The target is a DC1 domain-containing protein from Lamiales.

Target sequence: MGTSYHHFSHPHPLEIIICNQQTKELSPSSSCPGCNLKPSGVIYSCTICEFLLHKKCFEMPKMITHVGHKGHPFTLLPEPTYATGFFRCDACWGVGNGFSYHCRPCGMDLHLLCAALPLTITHAAHAHKLHLVYGSPYANKNFICDICKAFGQDHWLYRCGSCGFDAHLGCAAAGGV

Starting minibinder sequence: MSYEEFAIMFEDKEEAKRFLKAEYDVSDEEFEEALKEAEEKGFDKNLGFKIEDGKLYLKVEEV

Backbone model:
Amino acid sequence: MGTSYHHFSHPHPLEIIICNQQTKELSPSSSCPGCNLKPSGVIYSCTICEFLLHKKCFEMPKMITHVGHKGHPFTLLPEPTYATGFFRCDACWGVGNGFSYHCRPCGMDLHLLCAALPLTITHAAHAHKLHLVYGSPYANKNFICDICKAFGQDHWLYRCGSCGFDAHLGCAAAGGV
Amino acid sequence: MSYEEFAIMFEDKEEAKRFLKAEYDVSDEEFEEALKEAEEKGFDKNLGFKIEDGKLYLKVEEV
């Protein structure tokens, strides 16, 4: 009688469960391959093996076009195409080993969460909106993140052009607690 | 005064609806209303969306 779901990345049927400490506990080492974060909230869980996906990761489109890379669509891949088993995200230059958006004609790769970042965001560290920029605006291709004070490179960033406020994608998206 | 504009443009209407419902709790009515407006103004394969003050708008044109 239970409802089952199917995701193209997994051969087994999935079921929805609510992940919290009071009703159900999964292995502490469990992670969602879509975003590489621990399970929380509503998840799609395989009852046969330990595979799971956050609801958001389950719903991510299999094909998208991104404003920062017009002309070629990205395809959602459940594992990297590279022999190493890893990819480098072209948005943040961080490494990934799970789901990615891959552009086959040009070889560009994006983390799911990086691809899903909004064009504008707000953060407590700055009074104005920050805009997604697809590379360093500086001649030397480096910037200083005004949230964490560490260097950034010629990857994507959030920026207030009028004030010169620059931030790593991860710093800006973390909500600025 | 919250503001969210998506960098993702969707190729498939049903996938767009599922994503927006999952991420932003957009109702079926809100999505269909925005989609109807886009179709009236010339439907585009690459559907862009924004959320402003908790409401869904199509980004495909004007403002």

All structures and binding effects described here are computed rather than measured, and they could be mistaken.

The E15Y mutant is predicted to be a far worse binder than the starting design, which serves as the initial reference. In the binder's first helix, E15 rests against target P61 and hydrogen-bonds to the backbone of K62. With tyrosine, no reliable bound pose emerges, suggesting that the ring is too bulky here.

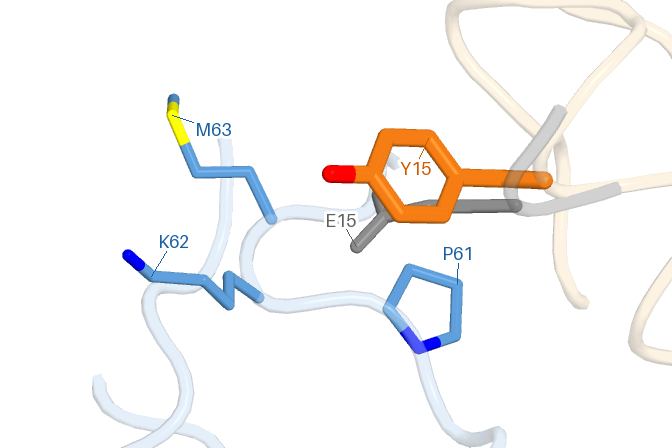
E15Y near target P61, K62 and M63, with the old side chain in gray, the new one in orange and target residues in blue. Each close-up shows one of several predicted models, with close polar atoms joined by dashes; only those that persist from model to model count as bonds in the text.

Compared with the reference, the binder carrying I8Y shows a large loss of predicted affinity. I8, on the binder's first strand, fits against target I64, A115 and A116. The mutant cannot be placed with confidence, probably because this nonpolar patch cannot accommodate a large, rigid ring.

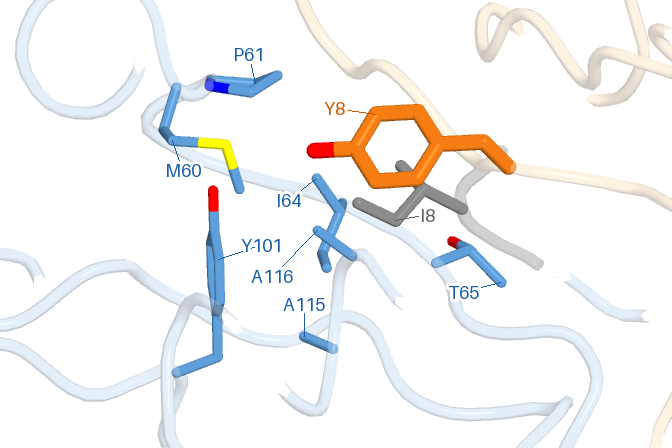
I8Y laid onto the earlier design's pose, with target residues including I64, A115 and A116.

With E11D in place, the target is predicted to be engaged about as well as by the reference. Binder loop residue E11 contacts target M63 and hydrogen-bonds to T65, whereas the shorter aspartate only grazes them. Binder V63 also gains a contact with target K70. The glutamate appears dispensable, but the mutation is not kept.

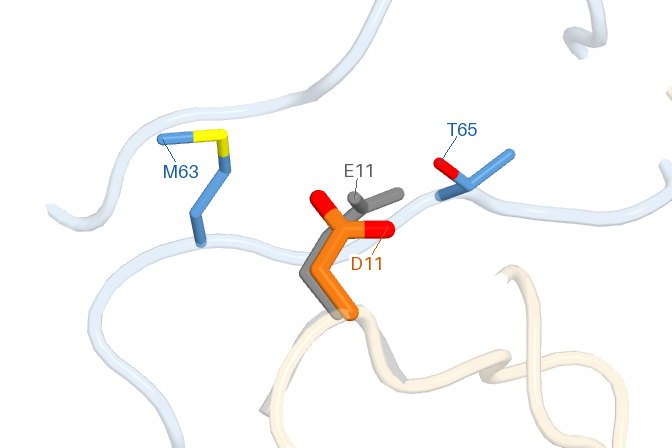
E11D beside target M63 and T65.

According to the prediction, the A7V mutant binds far worse than the reference. Binder loop residue A7 lies against target H66 and L119 and makes a backbone hydrogen bond with V67. Valine leaves the pose uncertain, and its branched side chain may prevent the two backbones from approaching closely.

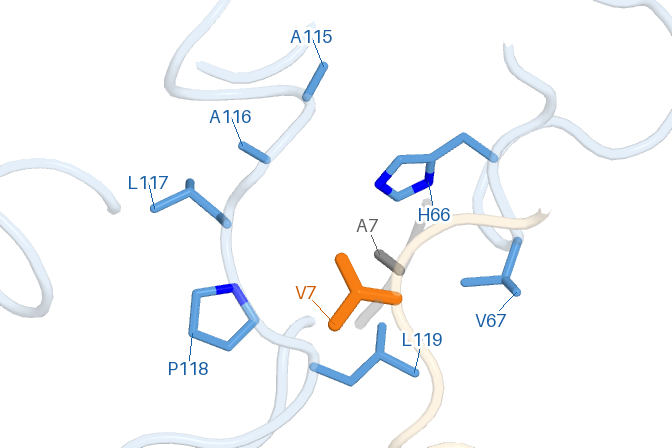
A7V with target residues including H66, V67 and L119.

The E11Y mutant is a better predicted binder than the reference. Tyrosine keeps the contact with target M63 and the hydrogen bond to T65, while also packing against I64, T65 and P73. Its broad ring plausibly covers more of this largely nonpolar surface than glutamate does. This mutant becomes the reference.

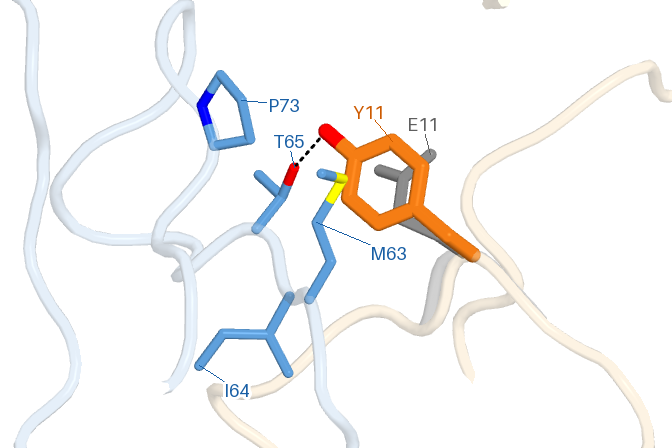
E11Y with target M63, I64, T65 and P73.

Relative to the new reference, R18P brings a loss of predicted affinity. R18, in the binder's first helix, forms a salt bridge with target E59, which proline hardly reaches. The lost charge pair is a likely cause, and proline may also disturb the helix.

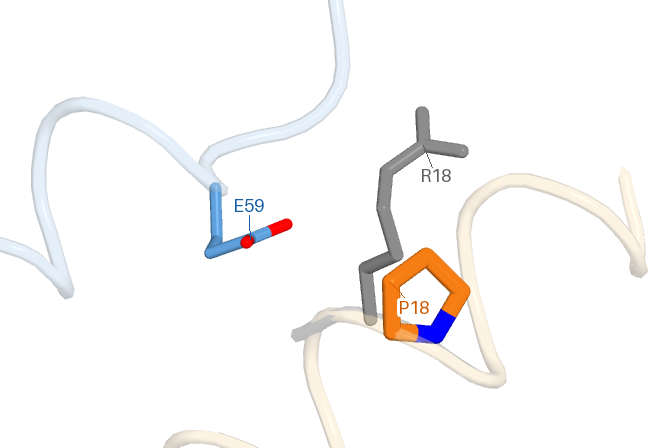
R18P opposite target E59.

With R18M in place, modelled binding is weaker than for the reference. Methionine suits a helix but makes no lasting contact with the target. Together, the two substitutions point to the salt bridge with target E59 as the useful feature, so R18 stays.

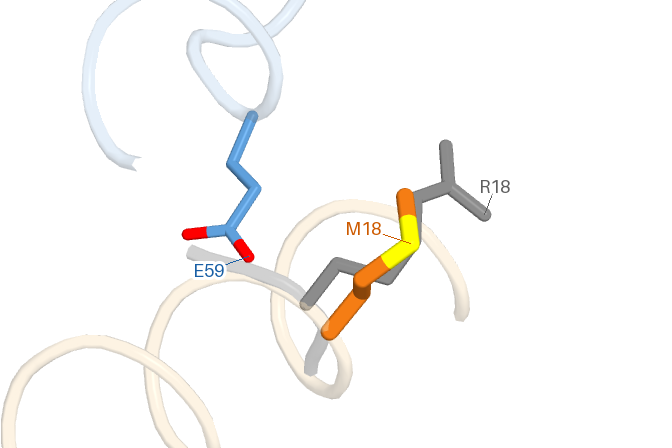
R18M opposite target E59.

The prediction has the I8M mutant binding much like the reference. Methionine retains target I64 but loses A115 and A116. Elsewhere, binder Y3 gains a backbone hydrogen bond to target T120, and binder F6 and A7 gain contacts with target P118 and V67, respectively. A flexible nonpolar chain seems to fit where tyrosine does not, but I8 is retained.

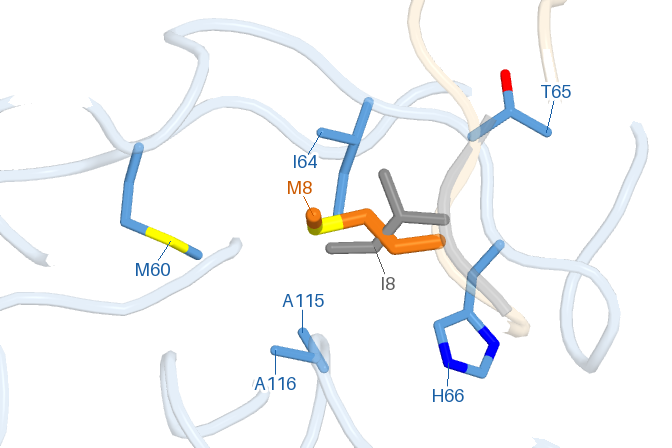
I8M with target residues including I64, A115 and A116.

The E4S mutant is expected to be about as good a binder as the reference. E4, in the binder's N-terminal loop, only brushes target T120 and K129, and serine has no persistent contact. There is apparently little to lose here, and the reference is unchanged.

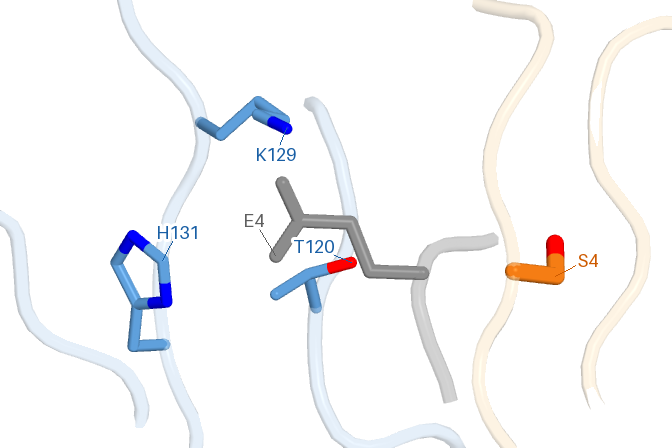
E4S near target T120, K129 and H131.

Against the reference, the binder carrying F19E shows a steep drop in predicted affinity. F19 extends from the binder's first helix onto target M60, and with glutamate no dependable pose is found. Replacing the ring with a charge probably removes an important hydrophobic contact, so F19 stays.

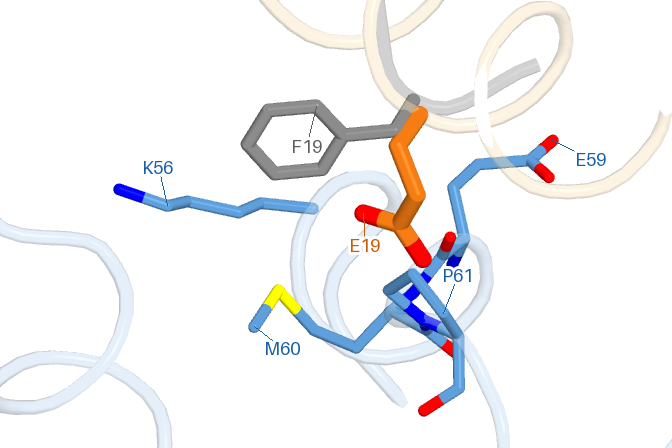
F19E laid onto the earlier design's pose, with target K56, E59, M60 and P61.

With E23W in place, the target is predicted to be engaged better than by the reference. E23, also in the binder's first helix, forms a salt bridge with target K56. Tryptophan gives this up but hydrogen-bonds to the K56 backbone and packs against K56, M60, L113 and A116. Binder F6 also gains a contact with target P118. The added nonpolar coverage seems to outweigh the lost charge pair, and E23W joins E11Y in the reference.

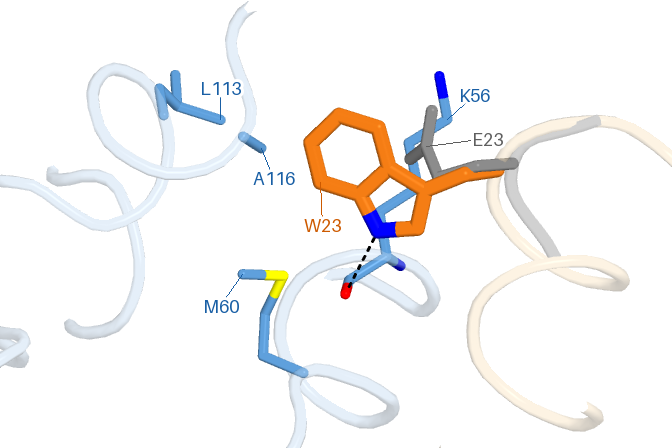
E23W with target K56, M60, L113 and A116.

According to the prediction, the F6T+A7G mutant binds better than the reference. In this binder loop, T6 contacts target A116 where F6 contacted P118. G7 keeps the backbone hydrogen bond with target V67 but loses alanine's contacts with H66 and L119. Smaller residues may let the loop settle more easily, although the contacts do not explain the gain and neither mutation can be credited alone. Both are carried forward.

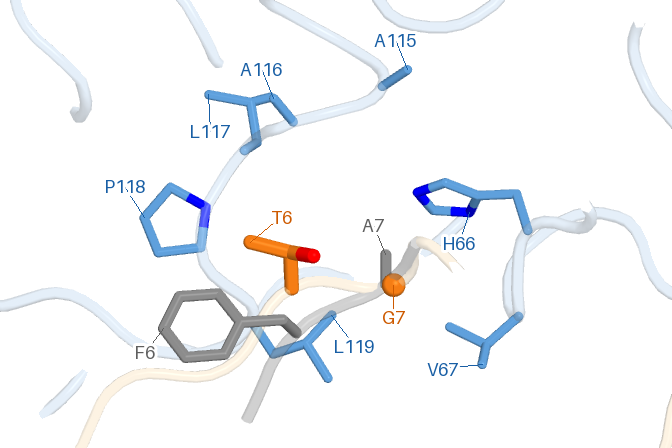
F6T+A7G with target residues including H66, V67, A116, P118 and L119.

The T6R mutant is about as good a predicted binder as the updated reference. Arginine trades threonine's packing on target A116 for a hydrogen bond to that residue's backbone and a contact with P118. This loop position appears to accept quite different polar side chains, and T6 is kept.

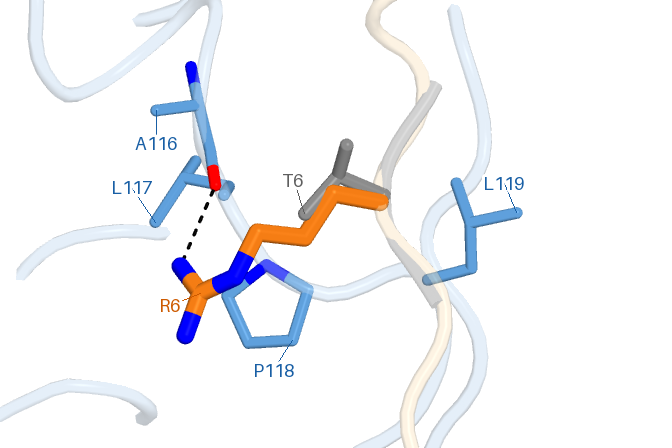
T6R with target A116, L117, P118 and L119.

Compared with the reference, K41N leaves computed affinity essentially unchanged. The position lies in the binder's second helix, where neither lysine nor asparagine maintains contact with the target. The mutation is not adopted.

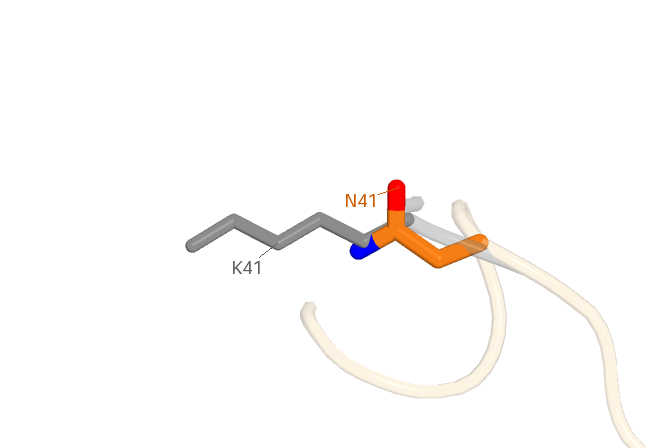
K41N, with no target residue close enough to be drawn.

With Y11K in place, modelled binding is about the same as for the reference. Lysine keeps the contact with target M63 but loses the packing on I64, T65 and P73, along with the hydrogen bond to T65. The contacts do not explain this tolerance. Y11 stays, though its earlier advantage may owe something to removing a negative charge, or may matter less in this background.

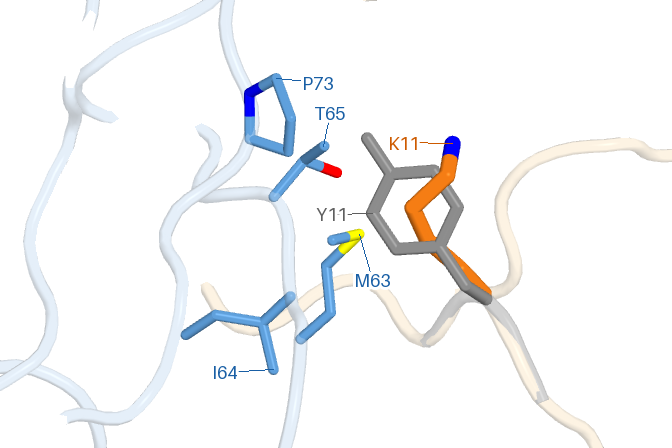
Y11K with target M63, I64, T65 and P73.

The M9Q mutant is predicted to bind comparably to the reference. On the binder's first strand, glutamine preserves the backbone hydrogen bond with target T65 and the packing on T65 and V67. It loses H66 but adds another hydrogen bond to T65. Backbone pairing may matter more here than side-chain polarity, and M9 is retained.

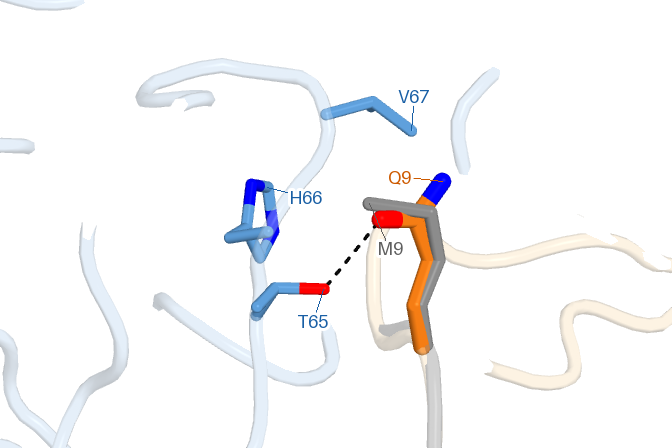
M9Q with target T65, H66 and V67.

The E15Q mutant is expected to be roughly as good a binder as the reference and is not adopted. Glutamine reproduces both the contact with target P61 and the hydrogen bond to the K62 backbone. Taken with E15Y, this suggests that shape and hydrogen bonding count for more than charge at this position.

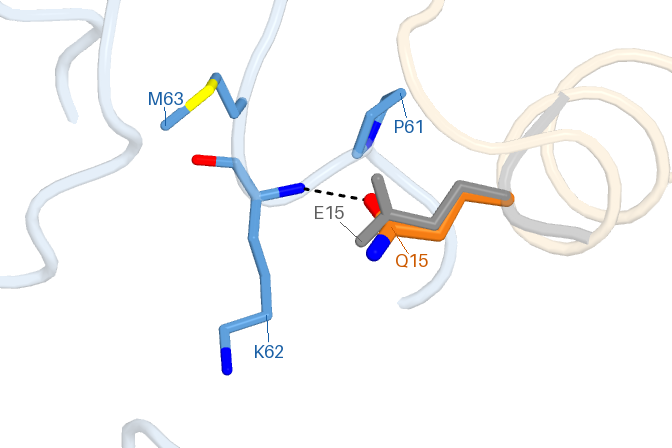
E15Q near target P61, K62 and M63.

The best design overall carries F6T+A7G+E11Y+E23W. It is predicted to bind far better than the starting design, with a confidently modelled interface.

Final sequence: MSYEETGIMFYDKEEAKRFLKAWYDVSDEEFEEALKEAEEKGFDKNLGFKIEDGKLYLKVEEV

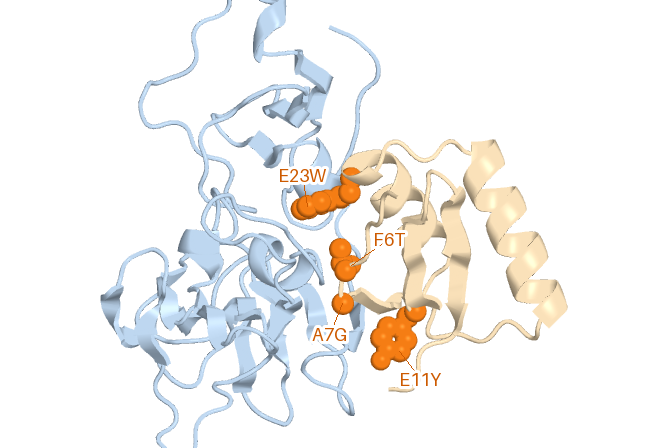
The final complex, with the target in pale blue, the binder in pale orange and side chains that differ from the start as orange spheres.

The predictions favor a binder that hydrogen-bonds its backbone to target L119, V67 and T65 through positions 5, 7 and 9. Along this segment, they favor a very small residue at 7 (glycine, tested only together with threonine at 6) and an aliphatic one at 8 against target I64. Tyrosine at 11 improves on glutamate near target M63 and P73, although lysine serves about equally well in the final background.

On the binder's first helix, the predictions favor glutamate or glutamine at 15 for the backbone of target K62, and arginine at 18 for target E59. They also favor phenylalanine at 19 and tryptophan at 23 over the nonpolar surface around target M60. Positions 4, 6, 9 and 41 tolerate the polar substitutions tried. The changes to avoid are valine at 7, tyrosine at 8 or 15, loss of the positive charge at 18, and an acidic residue at 19.